The target was a beta-hydroxyacyl-ACP dehydratase from a Phycisphaerales bacterium, or possibly one domain of it; enzymes of this family act in fatty acid synthesis. The binder was a 66-residue minibinder. Everything said here about structure and binding was inferred by computation, and none of it was observed in an experiment.

Target sequence: MPGSRPECSPKRSASGPDAGGGVADAAAGSRLLFDLGGVDRAAVLQPREQIEKWIPHRDQMMLLDRVVWMSHDQRQAVAMRRIRDDEWWVKGHFPGKPILPGVIMIETAAQLACWQWTFRQGAPSGVAFLRIEDTVFRNMVVPGEDFFVLCQEVKFTNRRFIADVQGVVGDRLIFSSRLTGMKTELPVAP

Starting design: MTEEERQQLKAALDEMKSKIEKGEEVSLGLIWEIFVLLIEIEDEDAFDKAYSRWANLYHKYRRSRQ

The predicted pose of the binder on its target:
Amino acid sequence: MPGSRPECSPKRSASGPDAGGGVADAAAGSRLLFDLGGVDRAAVLQPREQIEKWIPHRDQMMLLDRVVWMSHDQRQAVAMRRIRDDEWWVKGHFPGKPILPGVIMIETAAQLACWQWTFRQGAPSGVAFLRIEDTVFRNMVVPGEDFFVLCQEVKFTNRRFIADVQGVVGDRLIFSSRLTGMKTELPVAP
Amino acid sequence: MTEEERQQLKAALDEMKSKIEKGEEVSLGLIWEIFVLLIEIEDEDAFDKAYSRWANLYHKYRRSRQ
Repeated sequence: MPGSRPECSPKRSASGPDAGGGVADAAAGSRLLFDLGGVDRAAVLQPREQIEKWIPHRDQMMLLDRVVWMSHDQRQAVAMRRIRDDEWWVKGHFPGKPILPGVIMIETAAQLACWQWTFRQGAPSGVAFLRIEDTVFRNMVVPGEDFFVLCQEVKFTNRRFIADVQGVVGDRLIFSSRLTGMKTELPVAP
Repeated sequence: MTEEERQQLKAALDEMKSKIEKGEEVSLGLIWEIFVLLIEIEDEDAFDKAYSRWANLYHKYRRSRQ
């Protein structure tokens, strides 16, 4: 059964932020939310077990392997996950040709936004994700690749957040989006 | 937030209050409707005021169900 590779390559409008200067990506730096030149991609600011103290995602839905970096002012963060060939979606998306689903890219970035916001709040809380905007998928990701997510604060307040997010593999921009979440007051699992 | 959305939010919060006063269950659907309307409030002070009304109702609701 041939894997259907849609010819619908993501088309990106020219709405990305105009970032000043960046490592290995002077032209791509105008597309990135912030410069990655000072980011050690091998670093571990928080491993998965520490992330789990801040956000409630578990098991197959816990997508972050580690938080890699956070800026001094805590307005920017980077996390990553290795895309494995044994993940639950691999057999079905698409049989014979695994390609990371775009909605899982969004969820991965959403978990970083949630972590960044709750970490600054000083305590975990339940979050409702209510809006996903301005999403463009530019490149595919396959098993074996290291998928990094970037999160830039747009508005972080006590009760809600708006964040710009991106995904990258190496020096390829994979996707961009804007996410809005809100504190719920609903109980989080103990 | 449009004027229509503002009236919808007031109506949803009033409905939640009424259900709490009558000892009735507040559905997750009603709560989610309130969330969708709250996030449409652009001014943060206005958002915090409306959020606080919802949060106060929710905590009262939780106490009434214990």

In the model, the starting design met the target through its second and third helices and the loop between them, while its first helix made no listed contact. The target's surface was a patch of strands carrying Ala128, Leu130, Arg131, Lys155, Arg160, Thr180, Met182 and Lys183, bordered by loops with Thr157, Arg159, Thr184, Glu185, Leu186 and Pro187. It was therefore a greasy strip flanked by charge, mostly positive, with one acidic residue, Glu185. Binder helix 2 laid Trp32, Phe35, Leu38 and Ile39 over the greasy strip. Helix 3 brought Glu44 to Lys155 and Arg160, Asp48 to Arg159, and Tyr51 to the area around Met182, Lys183 and Glu185. Each variant below was built on the best design so far and compared with it.

## Variant 1: Ile39→Asp + Trp54→Tyr

Both mutations fell on binder helices facing the target. Ile39, in helix 2, packed against Leu130, Arg160, Thr180 and Met182, and its backbone hydrogen-bonded to Arg160. Trp54, in helix 3, lay against Thr184 and Glu185.

Ile39→Asp + Trp54→Tyr appeared, in the model, to improve binding to the target, and the variant became the best design so far. Asp39 formed a salt bridge with the target's Arg131 and still packed on Leu130. Tyr54 kept its packing on Glu185 and added a side-chain hydrogen bond to the backbone of Thr184. A likely reason is that both new side chains offered polar or charged partners to a polar rim, though the two effects were not separated.

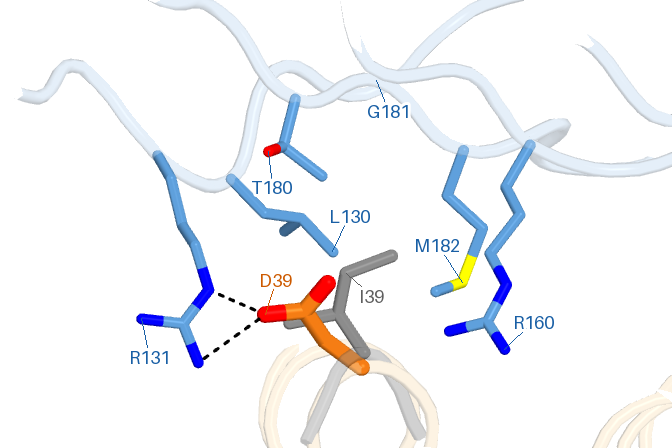
Ile39→Asp beside target residues Leu130, Arg131, Arg160 and Met182, with the old side chain in gray, the new one in orange and the target in blue. Each close-up shows one of several predicted models, with close polar atoms joined by dashes; only those that persist from model to model count as bonds in the text.

## Variant 2: Lys17→Glu + Phe35→Leu

Lys17 sat in helix 1 and had no steady contact with the target. Phe35, in helix 2, packed on Ala128, Leu130, Met182 and Thr184.

The takeaway for Lys17→Glu + Phe35→Leu was that binding was predicted to improve, and both mutations were carried forward. Glu17 still touched nothing on the target, while Leu35 packed on Met182 and Thr184 only. The smaller side chain thus gave up listed contacts in a variant that ranked better, and the contacts do not explain why.

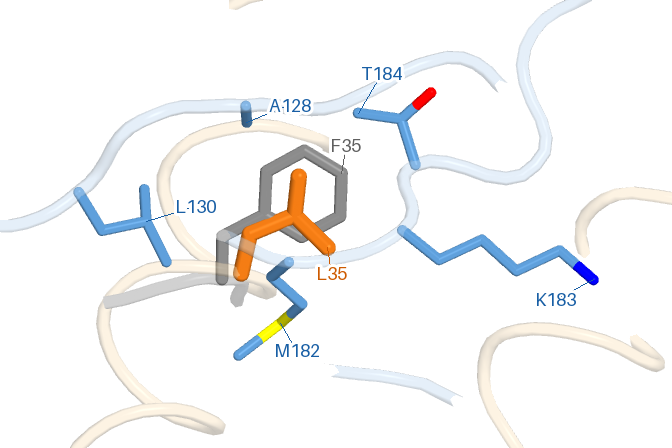
Phe35→Leu beside target residues Ala128, Leu130, Met182 and Thr184.

## Variant 3: Leu35→Phe + Glu44→Phe

The first mutation restored the phenylalanine that position 35 had carried originally, in place of a leucine resting on Met182 and Thr184. The second removed Glu44, at the start of helix 3, which formed salt bridges with Lys155 and Arg160 and a hydrogen bond with Thr157.

Leu35→Phe + Glu44→Phe was, by prediction, a heavy loss for binding, and the best design so far stood. The model no longer placed the binder with confidence, so no new contacts can be read. Phenylalanine has no charge to offer Lys155 and Arg160, which probably contributed, but the pairing leaves the share of each mutation open.

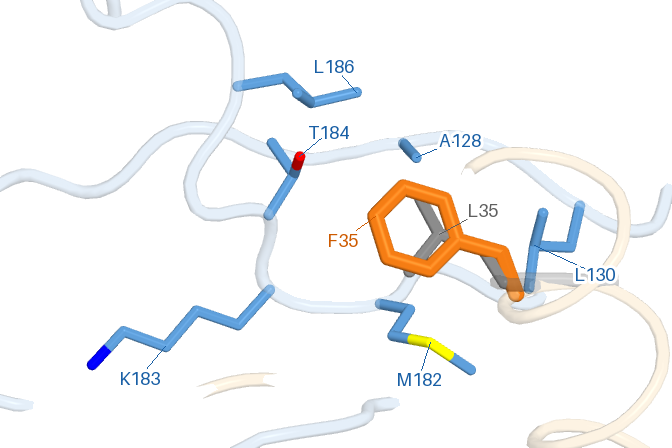
Leu35→Phe beside target residues Leu130, Met182, Thr184 and Leu186.

## Variant 4: Asp39→Gly + Tyr51→Gln

Asp39 held its salt bridge with Arg131 and packed on Leu130. Tyr51, in the middle of helix 3, packed on Arg159, Met182, Lys183 and Glu185, and its side chain hydrogen-bonded to Glu185 and to the backbone of Lys183.

The affinity of the Asp39→Gly + Tyr51→Gln variant for the target was estimated to be far lower than that of the best design so far, which was retained. No dependable placement emerged for either new residue. Glycine has no side chain to pair with Arg131, and glutamine has no aromatic ring; either loss, or both, may lie behind the result.

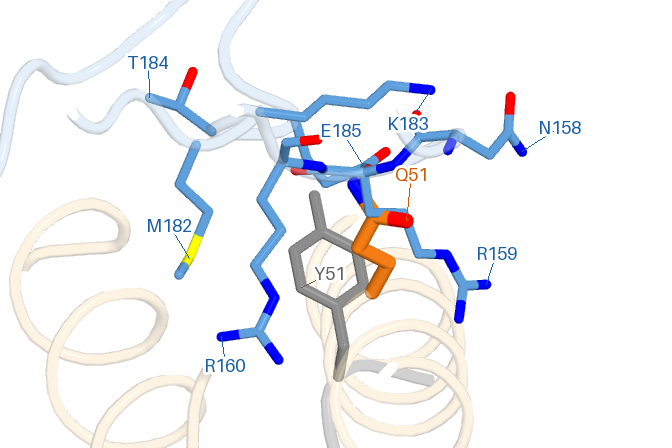
Tyr51→Gln, laid onto the earlier design's pose, beside target residues Arg159, Met182, Lys183 and Glu185.

## Variant 5: His59→Lys + Arg62→Glu

These mutations lay toward the end of helix 3. His59 hydrogen-bonded to the target's Glu185, and Arg62 packed on Pro187.

Should His59→Lys + Arg62→Glu be made, recognition of the target was expected to deteriorate, by a plain margin rather than a drastic one. The variant was set aside. Neither Lys59 nor Glu62 kept a steady contact with the target. Loss of both edge contacts fits the result, even though lysine's positive charge might have seemed suited to Glu185.

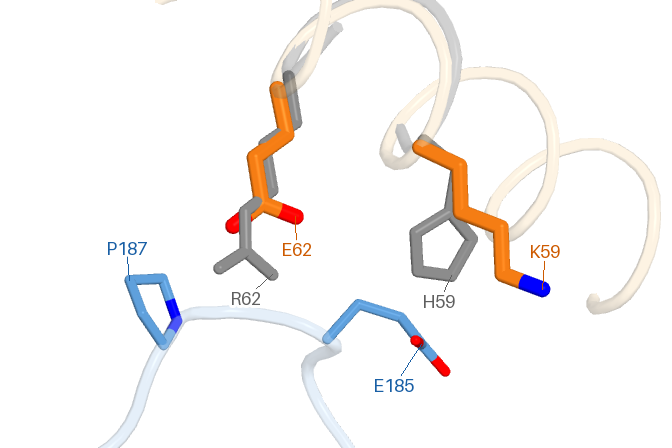
His59→Lys and Arg62→Glu beside target residues Glu185 and Pro187.

## Variant 6: Glu44→Ala + Tyr51→Ala

Here two of the binder's helix 3 side chains were cut back to a methyl group. Glu44 had been bridging Lys155 and Arg160 and hydrogen-bonding to Thr157; Tyr51 had been covering Arg159, Met182, Lys183 and Glu185, with hydrogen bonds to Glu185 and the Lys183 backbone.

Glu44→Ala + Tyr51→Ala appeared, computationally, to impair binding to the target severely, and the earlier design remained the reference. The predicted pose was too uncertain to yield contacts. Alanine can supply neither the charge of Glu44 nor the ring and hydroxyl of Tyr51, so a loss is unsurprising, but its division between the two sites is unknown.

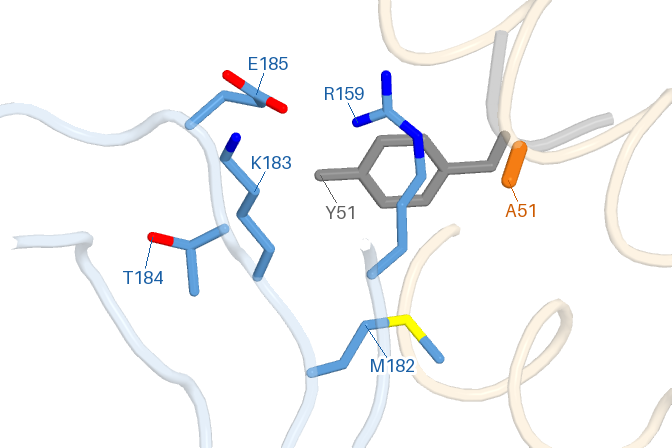
Tyr51→Ala beside target residues Arg159, Met182, Lys183 and Glu185.

## Variant 7: Glu40→Lys + Ser52→Asp

Glu40, near the end of helix 2, formed a salt bridge with the target's Arg131, a residue that Asp39 also engaged. Ser52, in helix 3, hydrogen-bonded to Arg159.

The takeaway for Glu40→Lys + Ser52→Asp was a modelled improvement in binding, and this became the best design so far. Lys40 had no steady contact with the target, whereas Asp52 formed a salt bridge with Arg159. The opposite charge facing Arg159 is the likelier source of the gain, since the change at position 40 gave up a contact; the two were not tested apart.

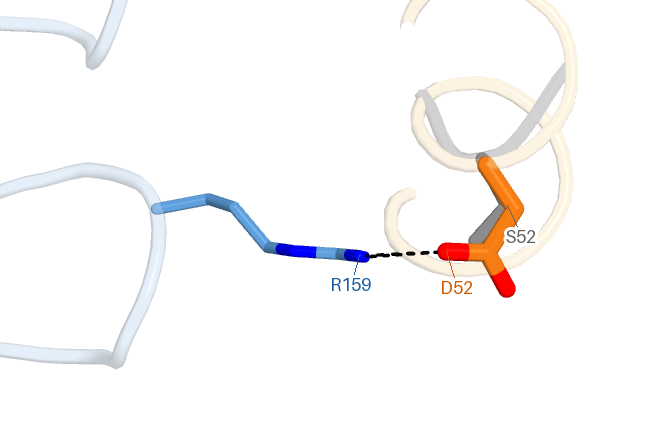
Ser52→Asp beside target residue Arg159.

## Variant 8: Glu44→Phe + Tyr51→Phe

Glu44 again gave up its place between Lys155, Arg160 and Thr157. At position 51 the mutation was subtle: phenylalanine retains tyrosine's ring but lacks the hydroxyl, in a spot where the tyrosine both packed on the target and hydrogen-bonded to Glu185 and the Lys183 backbone.

Glu44→Phe + Tyr51→Phe was a large loss for binding in the prediction, and neither mutation was kept. The model gave no reliable position for the new side chains. Both replacements removed polar groups from a polar, charged setting, which probably mattered, though the variant cannot show that the hydroxyl alone was decisive.

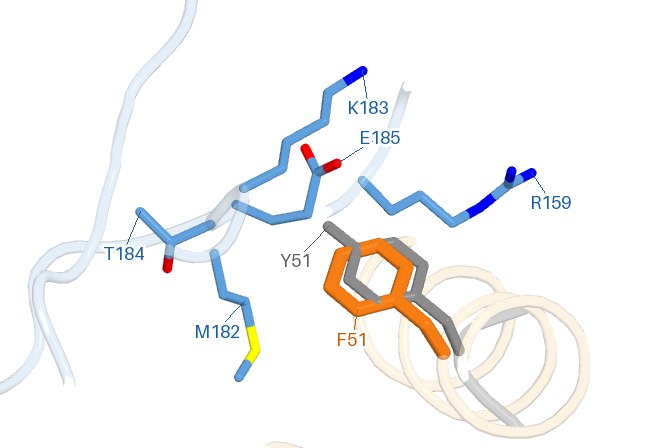
Tyr51→Phe beside target residues Arg159, Met182, Lys183 and Glu185.

## Variant 9: Leu28→Ser + Asp48→Asn

Leu28, in helix 2, only grazed the target's Leu186. Asp48, in helix 3, formed a salt bridge with Arg159, and its backbone hydrogen-bonded to the same residue.

The affinity of the Leu28→Ser + Asp48→Asn variant was estimated to be far below that of the best design so far, which stayed in place. Ser28 had no steady contact. Asn48 kept the backbone hydrogen bond and made another hydrogen bond to Arg159, but no salt bridge. Elsewhere, Ile31 lost its packing on Leu186, Leu35 its packing on Thr184, and Tyr54 its hydrogen bond to the Thr184 backbone. The missing negative charge at position 48 is a plausible part of the cause.

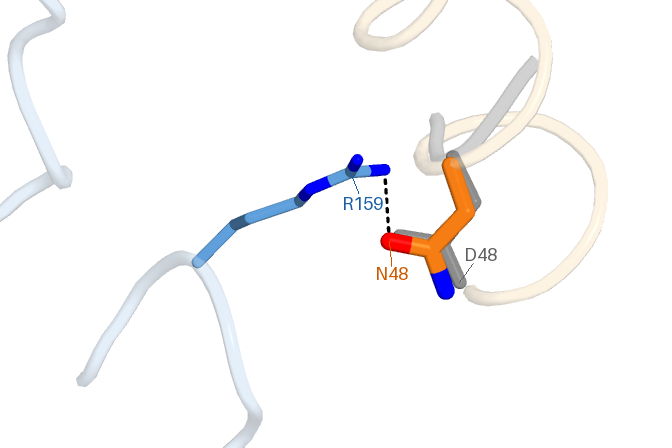
Asp48→Asn beside target residue Arg159.

## Variant 10: Phe47→Met + Asp48→Arg

Phe47, in helix 3, packed on Arg159, Arg160 and Met182. Its neighbor Asp48 paired with Arg159 through both side chain and backbone.

Should Phe47→Met + Asp48→Arg be made, recognition of the target was predicted to deteriorate greatly, so the design was not advanced. Met47 packed only on Arg160, and Arg48 packed on Arg159 without a salt bridge. Asp39 gained a salt bridge with Arg160, while Ile41 lost its backbone hydrogen bond to Arg160 and Glu44 lost its contacts with Thr157. Placing a positive charge against Arg159 probably hurt, with the smaller footprint of Met47 a possible further cost.

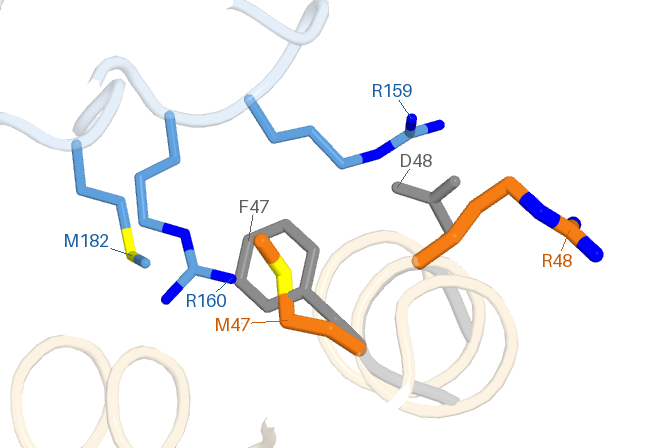
Phe47→Met and Asp48→Arg beside target residues Arg159, Arg160 and Met182.

## Variant 11: Asp48→Pro + Arg62→Met

Asp48 was once more the residue paired with Arg159, and Arg62 the one resting on Pro187 near the far end of helix 3.

Asp48→Pro + Arg62→Met appeared, by calculation, to impair binding to the target badly, and the previous best was retained. Pro48 made only marginal contact with Arg159, and Met62 had none that held. Glu44 lost its salt bridge with Arg160 and its contacts with Thr157, while Asp39 picked up a salt bridge with Arg160. Proline has no charge to pair with Arg159, which likely accounts for some of the loss.

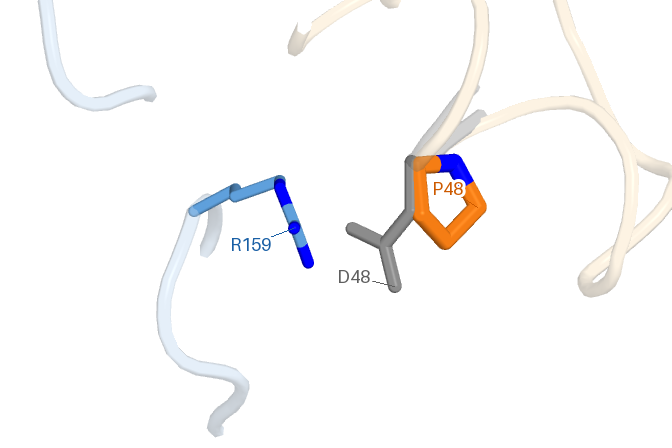
Asp48→Pro beside target residue Arg159.

## Variant 12: Val36→Met + Ile41→Glu

Val36, in helix 2, made slight contact with Leu130. Ile41, in the loop between helices 2 and 3, reached Arg160 through a backbone hydrogen bond.

The takeaway for Val36→Met + Ile41→Glu was a steep predicted decline in binding, and the best design so far was unchanged. At the mutated positions the contacts were the same as before: Met36 still grazed Leu130, and the backbone of Glu41 still hydrogen-bonded to Arg160. Nearby, Glu44 lost its contacts with Thr157, and Tyr51 its packing on Met182. Those losses accompany the decline, but the contacts do not show why these two mutations would cause them.

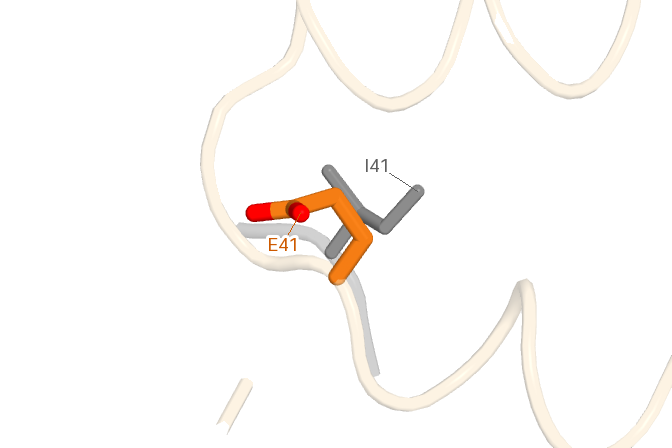
Ile41→Glu, with no target residue close enough to be drawn.

## Variant 13: Asp52→Arg + Tyr54→Leu

Asp52 formed a salt bridge with the target's Arg159. Tyr54 packed on Thr184 and Glu185 and hydrogen-bonded to the Thr184 backbone.

Asp52→Arg + Tyr54→Leu was a substantial loss for binding according to the model, and both original residues were kept. Arg52 lay close to Arg159, like charge facing like. Leu54 shifted to packing on Leu186, Tyr58 gained packing on Pro187, and Tyr51 lost its contacts with Glu185. Repulsion between the two arginines is a probable contributor, alongside the lost polar contact at position 54.

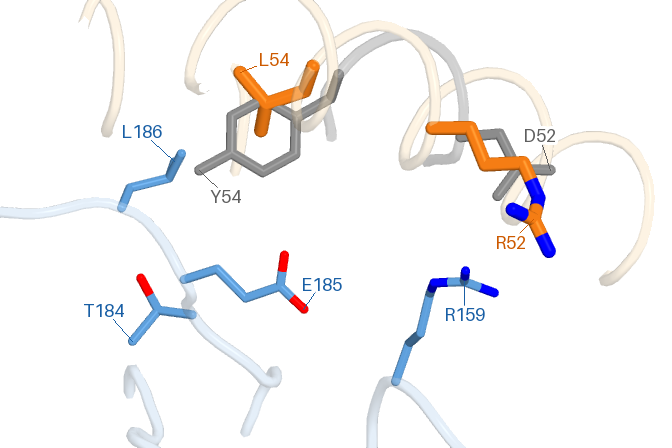
Asp52→Arg and Tyr54→Leu beside target residues Arg159, Thr184, Glu185 and Leu186.

## Variant 14: Tyr51→Asn + Tyr58→Asn

Two helix 3 tyrosines were replaced together. Tyr51 had its broad set of contacts around Met182, Lys183 and Glu185, and Tyr58 packed on Glu185 and Leu186.

The affinity of the Tyr51→Asn + Tyr58→Asn variant was estimated to be much lower than that of the best design so far, which was kept. No trustworthy arrangement was predicted for either asparagine. Asparagine is polar but small and has no ring, so lost packing is a reasonable inference.

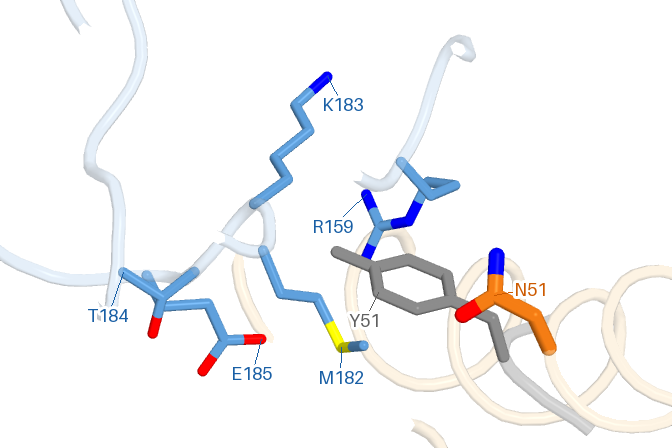
Tyr51→Asn beside target residues Arg159, Met182, Lys183 and Glu185.

## Variant 15: Trp32→Tyr + Tyr54→His

Trp32, in helix 2, packed on Ala128 and Leu130. Tyr54 contacted Thr184 and Glu185, including the hydrogen bond to the Thr184 backbone.

Should Trp32→Tyr + Tyr54→His be made, recognition of the target was forecast to deteriorate sharply, and the variant was dropped. Tyr32 kept the packing and added a hydrogen bond to the backbone of Phe129, but His54 held no steady contact. Leu35 also lost its packing on Thr184, and Tyr51 its packing on Glu185. The contacts point toward position 54 more than position 32, without proving it.

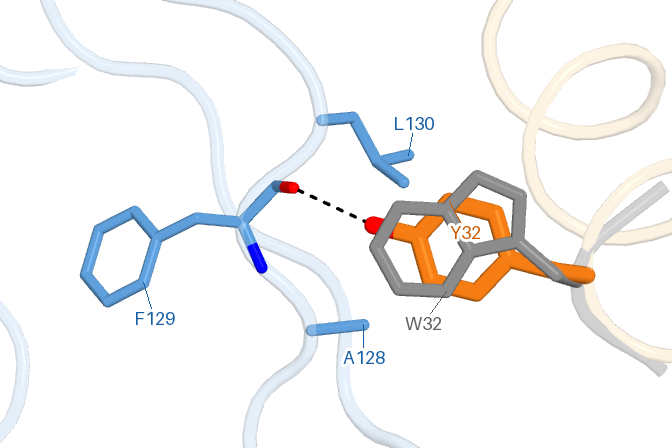
Trp32→Tyr beside target residues Ala128, Phe129 and Leu130.

## Variant 16: Phe47→Met + Tyr51→Lys

Phe47 packed on Arg159, Arg160 and Met182, while Tyr51 covered the neighboring stretch from Arg159 to Glu185 and supplied hydrogen bonds to Glu185 and the Lys183 backbone.

Phe47→Met + Tyr51→Lys appeared, in the prediction, to impair binding to the target strongly, and the best design so far was again left as it was. The model could not settle the new residues into a convincing pose. Lysine would bring positive charge near Arg159 and Lys183 in place of an aromatic ring, a likely handicap.

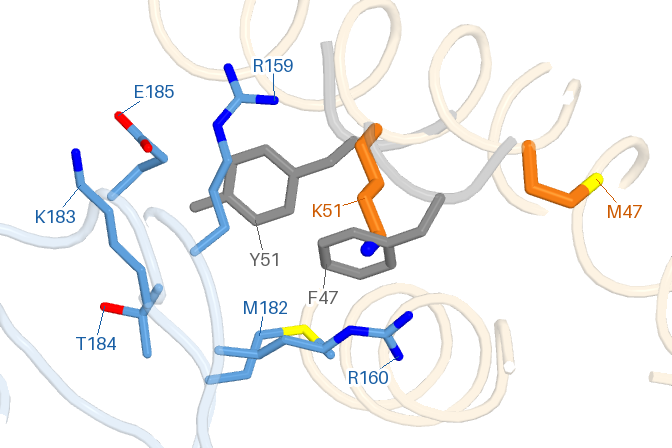
Phe47→Met and Tyr51→Lys, laid onto the earlier design's pose, beside target residues Arg159, Arg160, Met182, Lys183 and Glu185.

## Final design

The overall best was the design reached with Glu40→Lys + Ser52→Asp, which also carried Lys17→Glu, Phe35→Leu, Ile39→Asp and Trp54→Tyr. It was predicted to bind far better than the starting design, through a confidently modelled interface.

Final design: MTEEERQQLKAALDEMESKIEKGEEVSLGLIWEILVLLDKIEDEDAFDKAYDRYANLYHKYRRSRQ

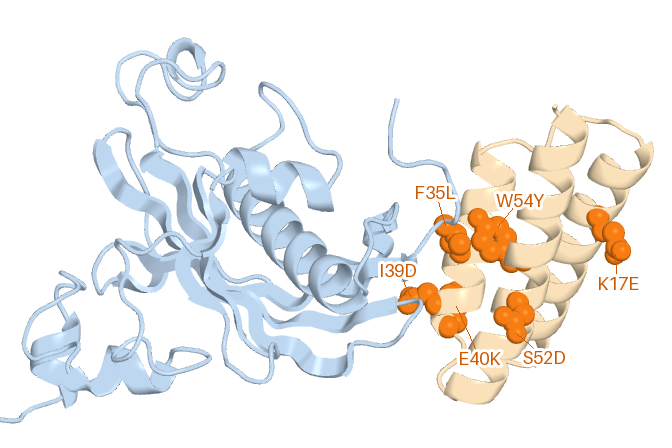
The whole final complex, with the target in pale blue, the binder in pale orange and the side chains that differ from the start as orange spheres.

## What this target wants from a binder

The predictions favored acidic side chains opposite the target's basic residues. Glu44 served Lys155 and Arg160, Asp48 and Asp52 served Arg159, and Asp39 served Arg131. Every neutral or positive replacement tried at these positions, once the acid was in place, came in a variant predicted to be far worse, although always alongside a second mutation.

Tyr51 looked like the center of the interface. Glutamine, alanine, phenylalanine, asparagine and lysine all accompanied large predicted losses there, which favors keeping both the ring and the hydroxyl, though no variant tested that position alone. Tyrosine also seemed best at position 54, where it reached the Thr184 backbone; leucine and histidine both lost that contact. Phe47 merited keeping over methionine, and Tyr58 over asparagine, with the same caution about paired mutations.

On the greasy strip of Ala128, Leu130 and Met182, Trp32 and Leu35 were the side chains retained, though the case for leucine over phenylalanine rests on paired mutations. At the edge, His59 and Arg62 were worth keeping together for Glu185 and Pro187. The main things to avoid were positive charge facing Arg159 and the loss of acids or of Tyr51 from helix 3.